Fitting a minibinder to a charged and greasy surface

A protein surface that mixes charged and oily side chains poses a chemical problem: covering the oily ones releases ordered water, but covering a charge takes away water it needs. This site, on a DUF2158 domain-containing protein from Cyanophyceae, has both kinds, spread over strands and loops. Facing it is a helical minibinder of 84 residues.

The target sequence: MPKQPKIKIGERICRRTDDNKVYMGTCIKITEKGIRCKWDDLPSELTTVLLYKSYGEFWEKVSD

The starting binder: MSSFLSSSEIRRLERKAIEAAKNYGVSPNLLLEFFNSMLKELSKGKSVRSIAKAFLKSRKKFPYSEDVFEAIEEILFFFLSMLQ

This is the structural model for those sequences.
Amino acid sequence: MPKQPKIKIGERICRRTDDNKVYMGTCIKITEKGIRCKWDDLPSELTTVLLYKSYGEFWEKVSD
Amino acid sequence: MSSFLSSSEIRRLERKAIEAAKNYGVSPNLLLEFFNSMLKELSKGKSVRSIAKAFLKSRKKFPYSEDVFEAIEEILFFFLSMLQ
């Protein structure tokens, strides 16, 4: 079973927080354990790593 | 200043700090120390954005592993997302 979704730099990403807000972001770096993203509506200095092991649970790539 | 957190928001962020620690395989106590230091700065009247920006600017001054930094960045994500 693949543990690593196919994601490339530039891919659009969405994440859902537990208050049901959705944040849109962009993959800027690929690491061994996940991807680093910048977020559209947050300060550009903040980037976060999303772990592959949680793919599909609270974050996923956006089709198209 | 509308940076103050309610008790329920503080409890939610505390849970997120513990969760981030577990997800990144780092000490919950270390992340809670960082969380509490952020609350202290907020009580001095500093904004969440100002606190986050200062931390990210001085990242190299902290002797934290990459996993710890990544967990802290998740805490900052939740701080900023809850208080914008």

All structures and outcomes here come from computer predictions, with nothing measured. Each mutant is built on the baseline, the best design so far, and compared with it. Mutations are always in the binder, and target residues are identified as such.

We begin with Tyr24→Phe in helix 1, where the tyrosine hydrogen-bonds to the backbone of target Val49 and rests against target Leu51. The mutant is predicted to outperform the starting design and becomes the baseline. The hydrogen bond is gone, but the ring now contacts the target's Lys33, Val49 and Leu51. Nonpolar contact seems to be worth more here than the hydroxyl.

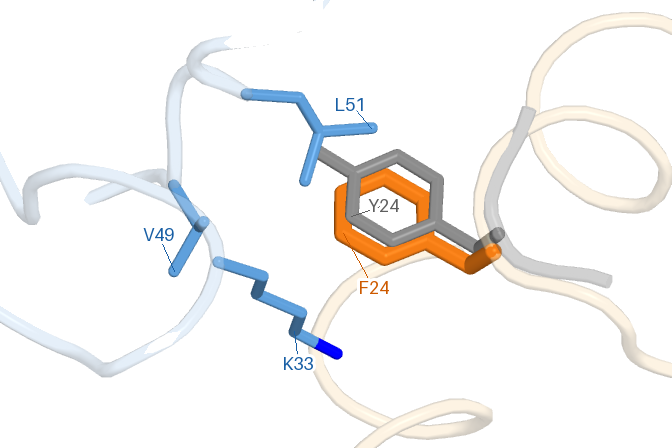
Tyr24→Phe beside target Lys33, Val49 and Leu51, with the old side chain gray, the new one orange and target residues blue. Each close-up shows one of several predicted models, with close polar atoms joined by dashes; some don't hold up in repeat predictions, and the text doesn't count them.

Phe78→Tyr adds a hydroxyl to a helix 4 ring that touches target Thr17. The modelled hold on the target is about the same, so Phe78 stays. Tyrosine keeps that contact and hydrogen-bonds to target Arg15, perhaps only repaying the cost of displacing water.

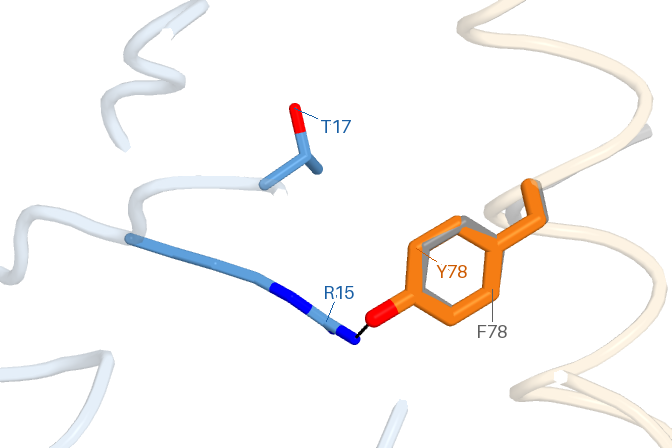
Phe78→Tyr with target Arg15 and Thr17.

Phe77→Tyr makes the same change next door, in a ring nestled among the target's Arg15, Tyr23, Trp39, Leu42 and Thr48. One would expect this mutant to bind more weakly than the baseline. Its neighbors are unchanged, so contacts alone don't explain the loss, though a hydroxyl may be awkward to bury in this pocket.

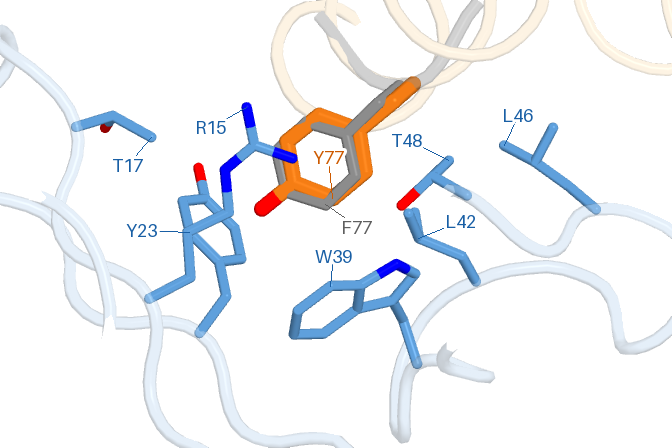
Phe77→Tyr among target Arg15, Tyr23, Trp39, Leu42 and Thr48.

Phe77→Asn replaces that same ring with a small amide. Predicted affinity falls sharply, and the binder can no longer be placed on the target with confidence. A short polar side chain probably leaves the pocket unfilled.

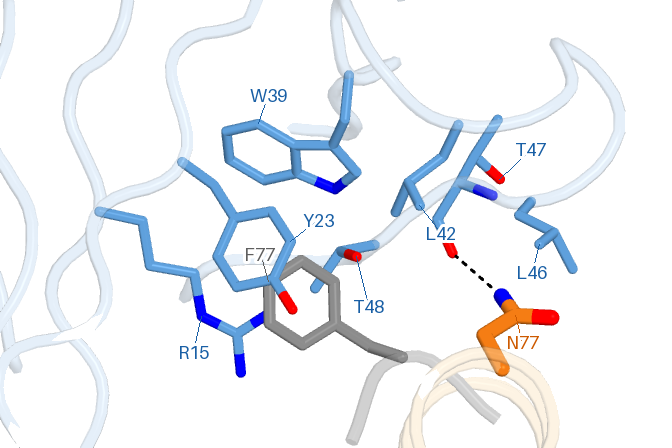
Phe77→Asn with target Arg15, Tyr23, Trp39 and Leu42.

Gln84→Phe alters the binder's tail, which only grazes target Asp41 and Leu42. In the modelled complex it seems no different as a binder and is set aside. The ring settles against target Leu42 and Pro43, but contacts from a flexible chain end may count for little.

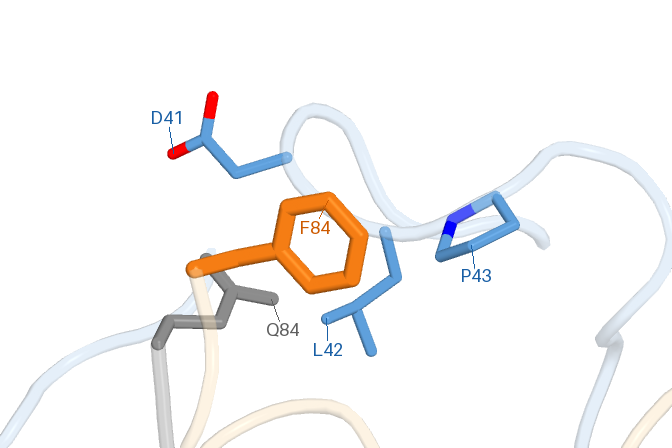
Gln84→Phe near target Asp41, Leu42 and Pro43.

Lys57→Asn removes a helix 3 charge that has no lasting contact with the target. The mutant is predicted to perform like the baseline, and Lys57 stays. Asparagine finds no partner either.

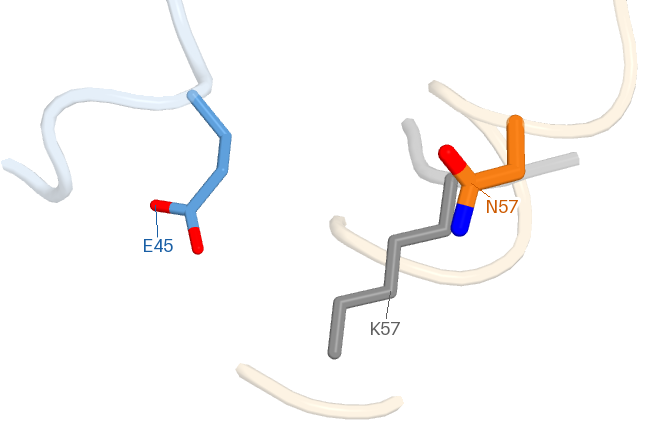
Lys57→Asn with target Glu45.

Glu74→Phe, in helix 4, replaces an acid that forms a salt bridge with target Arg15. The computed hold on the target is much weaker. Both the new ring and the binder's Phe78 lie against that arginine, but covering it is apparently a poor substitute for pairing its charge.

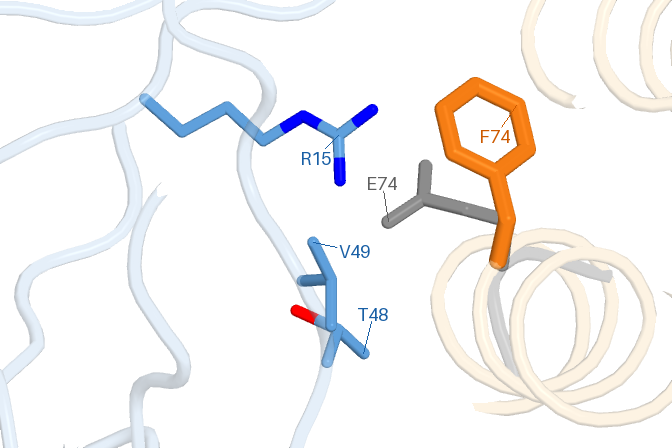
Glu74→Phe with target Arg15, Thr48 and Val49.

Arg12→Met/Phe24→Tyr/Lys53→Glu/Asp67→Phe ranges across the binder. In the baseline, Arg12 pairs with target Asp18 and Asp19, Phe24 covers the patch around target Val49, Lys53 brushes target Glu45, and Asp67 pairs with target Lys33. We would expect weaker binding from this combination. Met12 loses touch, Tyr24 regains its backbone hydrogen bond, Glu53 sits near a like charge, and Phe67 merely leans on target Lys33. The binder's Glu70 also loses its bridge to target Arg36. Undoing Phe24 plausibly contributes, but the blame can't be divided.

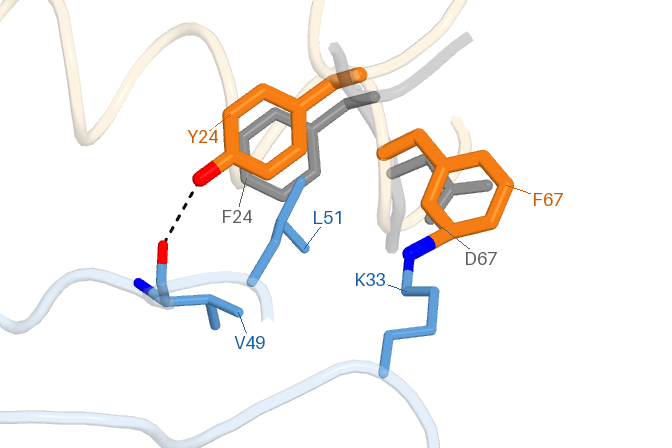
Phe24→Tyr and Asp67→Phe with target Lys33, Val49 and Leu51.

Glu74→Leu puts an aliphatic side chain in place of the partner of target Arg15. The change is predicted to reduce affinity greatly. Leucine contacts target Phe58 instead, the binder's Lys16 ends up near the like-charged arginine, and several neighboring contacts are lost. As with phenylalanine, the missing negative charge is the likely cause.

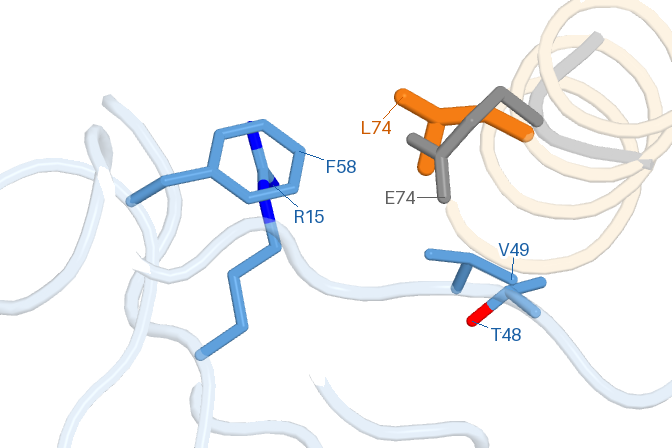
Glu74→Leu with target Arg15, Thr48, Val49 and Phe58.

Arg12→Leu/Lys53→Glu/Leu56→Ser/Leu76→Ala changes the partner of target Asp18 and Asp19, the lysine near target Glu45, and two leucines that touch target Leu46. Modelled with the target, this looks like a weaker binder. Leu12 and Ala76 barely reach the target, while Glu53 and Ser56 make no stable contact. Lost salt bridges and thinner cover over target Leu46 could both matter.

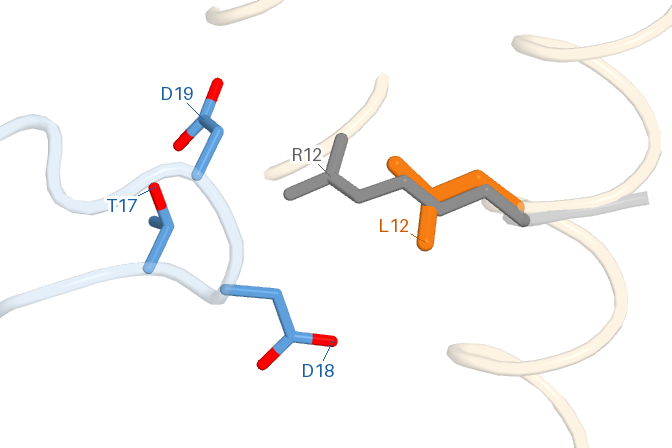
Arg12→Leu beside target Thr17, Asp18 and Asp19.

Lys53→Asn changes only the helix 3 lysine that brushes target Glu45. Its predicted performance matches the baseline, which is retained. Asparagine just grazes target Pro43, suggesting that a positive charge is dispensable here.

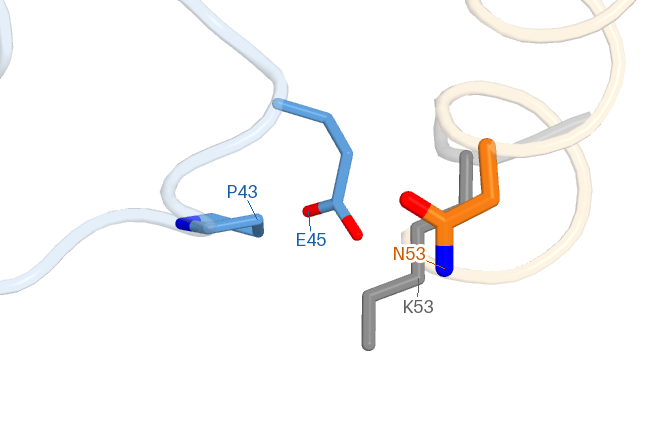
Lys53→Asn near target Pro43 and Glu45.

Phe77→Met offers a flexible nonpolar chain to the pocket lined by target Tyr23 and Trp39. The modelled grip is weaker. Methionine touches the same residues as phenylalanine, but may fill the space less well than a flat, rigid ring.

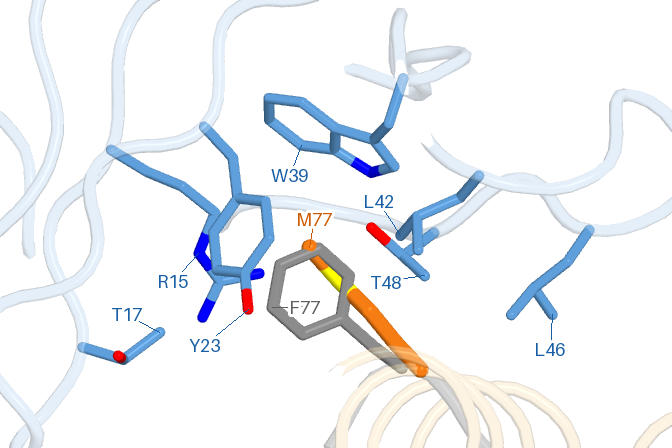
Phe77→Met among target Arg15, Tyr23, Trp39, Leu42 and Thr48.

Arg49→Glu reverses a helix 3 charge resting on target Pro43. One would expect it to bind about as tightly as the baseline, so Arg49 stays. Glutamate touches the same proline, a contact that probably depends on the side chain's carbons rather than its charge.

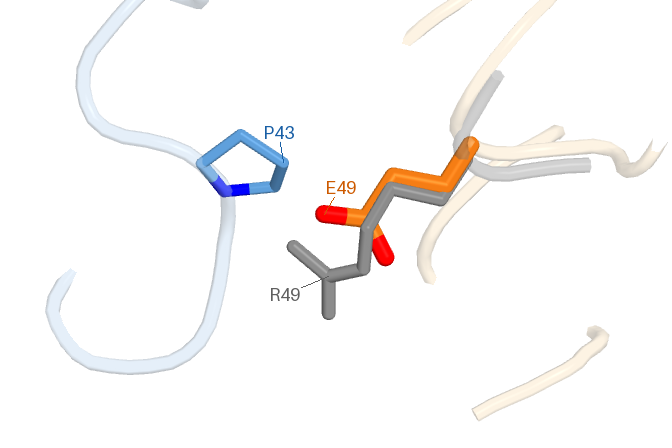
Arg49→Glu against target Pro43.

Glu70→Gln/Glu74→Leu/Phe77→Ile/Phe78→Asp rewrites much of helix 4. The original acids pair with the target's Lys33, Arg36 and Arg15, while the rings occupy the pocket and touch target Thr17. Predicted affinity drops steeply, and no reliable bound arrangement emerges. Glu74→Leu was very costly alone, so the others' shares are unknown.

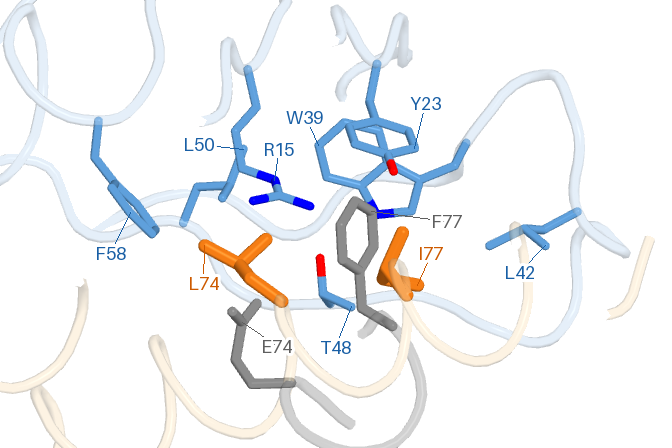
Phe77→Ile and Glu74→Leu with target Arg15, Tyr23, Trp39 and Phe58.

Asn29→Lys/Lys60→Asp/Phe77→Trp/Ser81→Thr changes two residues with no lasting target contact, along with the pocket ring and a serine touching target Tyr23. In the modelled complex this appears to be a stronger binder, and all four mutations enter the baseline. Trp77 keeps the old ring's contacts and also reaches target Thr17 and Leu46. Thr81 contacts target Tyr23 and Leu42, with a backbone hydrogen bond to the tyrosine. Lys29 and Asp60 stay out of contact, and Arg12 loses its salt bridges. Fuller packing around the pocket is a plausible explanation, though no mutation is tested alone.

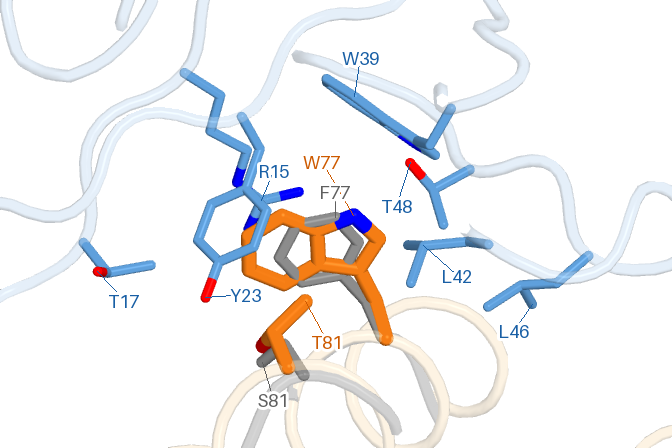
Phe77→Trp and Ser81→Thr with target Arg15, Thr17, Tyr23, Trp39, Leu42 and Leu46.

Leu80→Phe enlarges a helix 4 residue lying on target Pro43. The mutant is computed to perform like the new baseline, so Leu80 remains. The ring also reaches target Leu42 and Leu46, but Trp77 loses contact with the latter, so the gain may simply be a trade.

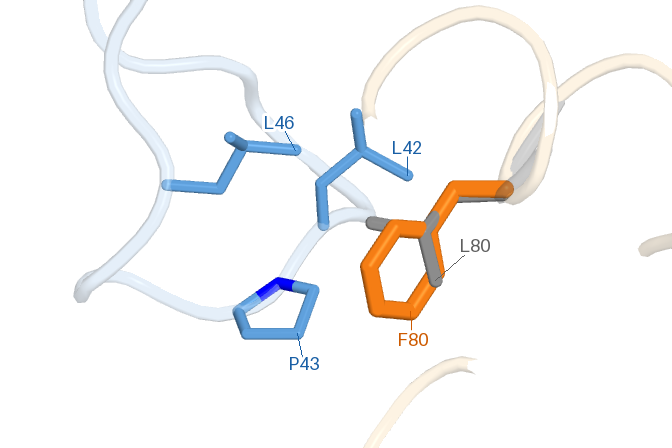
Leu80→Phe against target Leu42, Pro43 and Leu46.

Arg12→Met/Glu70→His/Trp77→Leu/Leu80→Ile replaces an arginine now barely touching target Asp19, the acid bridging target Lys33 and Arg36, the pocket ring, and the leucine on target Pro43. The predicted hold is far weaker. Met12 is out of contact and Ile80 adds target Leu46, while His70 forms neither bridge and Leu77 no longer reaches target Tyr23, Trp39 or Leu42. The emptier pocket and lost charge pairs are the likeliest culprits.

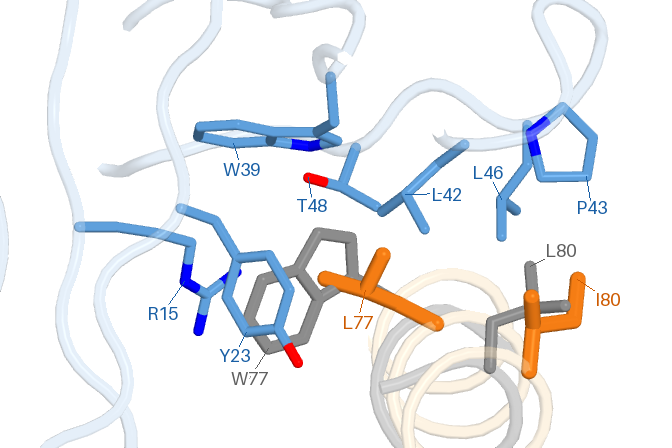
Trp77→Leu and Leu80→Ile with target Tyr23, Trp39, Leu42, Pro43 and Leu46.

Lys46→Arg swaps bases in a binder loop that makes no stable target contact. We would expect equally tight binding, and the lysine is kept. Arginine also stays clear of the target.

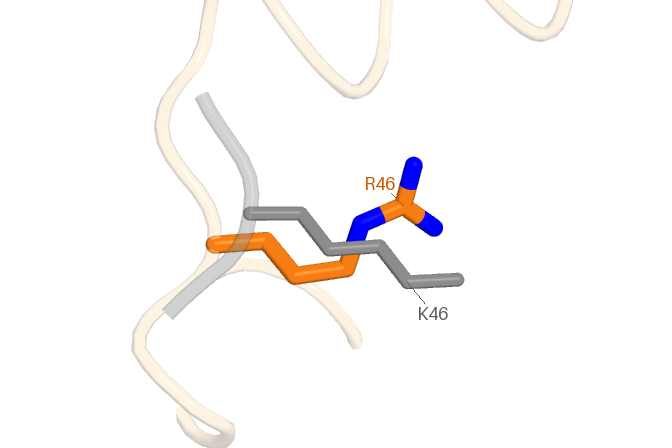
Lys46→Arg, with no target residue close enough to draw.

Lys16→Arg/Arg49→Lys/Glu74→Val/Phe78→Met alters the residues that pair with target Asp18, rest on target Pro43, pair with target Arg15 and graze that same arginine, respectively. The combination is predicted to cut affinity heavily. Arg16, Lys49 and Met78 preserve the old contacts, but Val74 only skims the target. The earlier single mutants at position 74 point to its lost salt bridge as the probable cause.

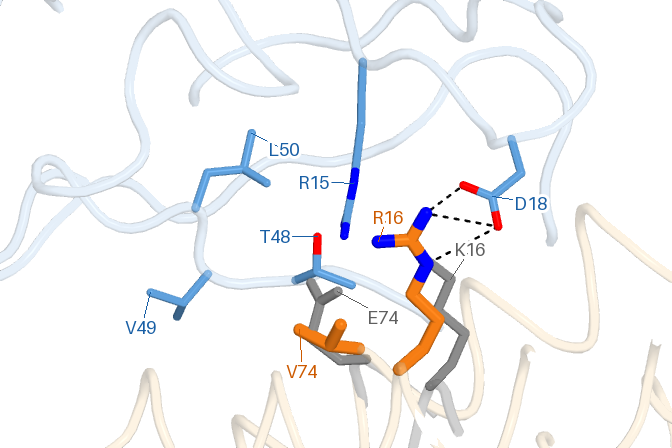
Glu74→Val and Lys16→Arg with target Arg15, Asp18, Thr48 and Val49.

The best design overall carries Tyr24→Phe/Asn29→Lys/Lys60→Asp/Phe77→Trp/Ser81→Thr. It is predicted to bind better than the starting design, with a confidently modelled interface.

Its sequence: MSSFLSSSEIRRLERKAIEAAKNFGVSPKLLLEFFNSMLKELSKGKSVRSIAKAFLKSRDKFPYSEDVFEAIEEILWFFLTMLQ

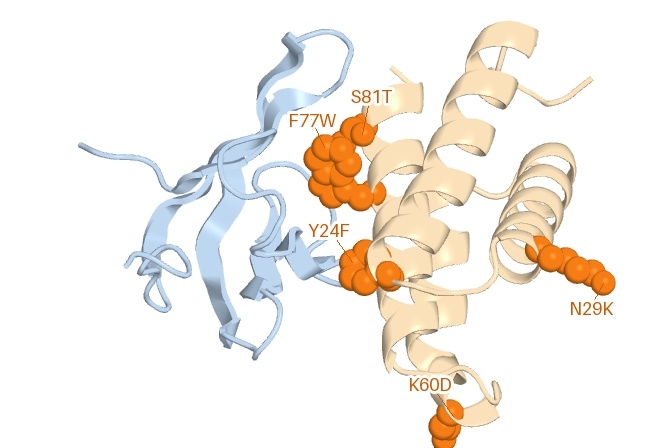
The whole final complex, with the target pale blue, the binder pale orange and side chains that differ from the start as orange spheres.

The predictions favor a binder anchored by helix 4. Position 77 should offer a large aromatic ring to the pocket around target Tyr23, Trp39 and Leu42: phenylalanine serves, and tryptophan appears with Thr81 in the best design. Position 74 should keep its glutamate opposite target Arg15. On helix 1, phenylalanine is preferred to tyrosine at position 24, against target Val49 and Leu51.

With less certainty, since they were changed only in groups, the predictions favor keeping Asp67 and Glu70 facing target Lys33 and Arg36, and Leu56 and Leu76 over target Leu46. Binder positions 46, 49, 53, 57, 78, 80 and 84 each tolerate a single substitution without a predicted gain. The changes to avoid are tyrosine, methionine or a small polar residue at position 77, and a nonpolar side chain in place of Glu74.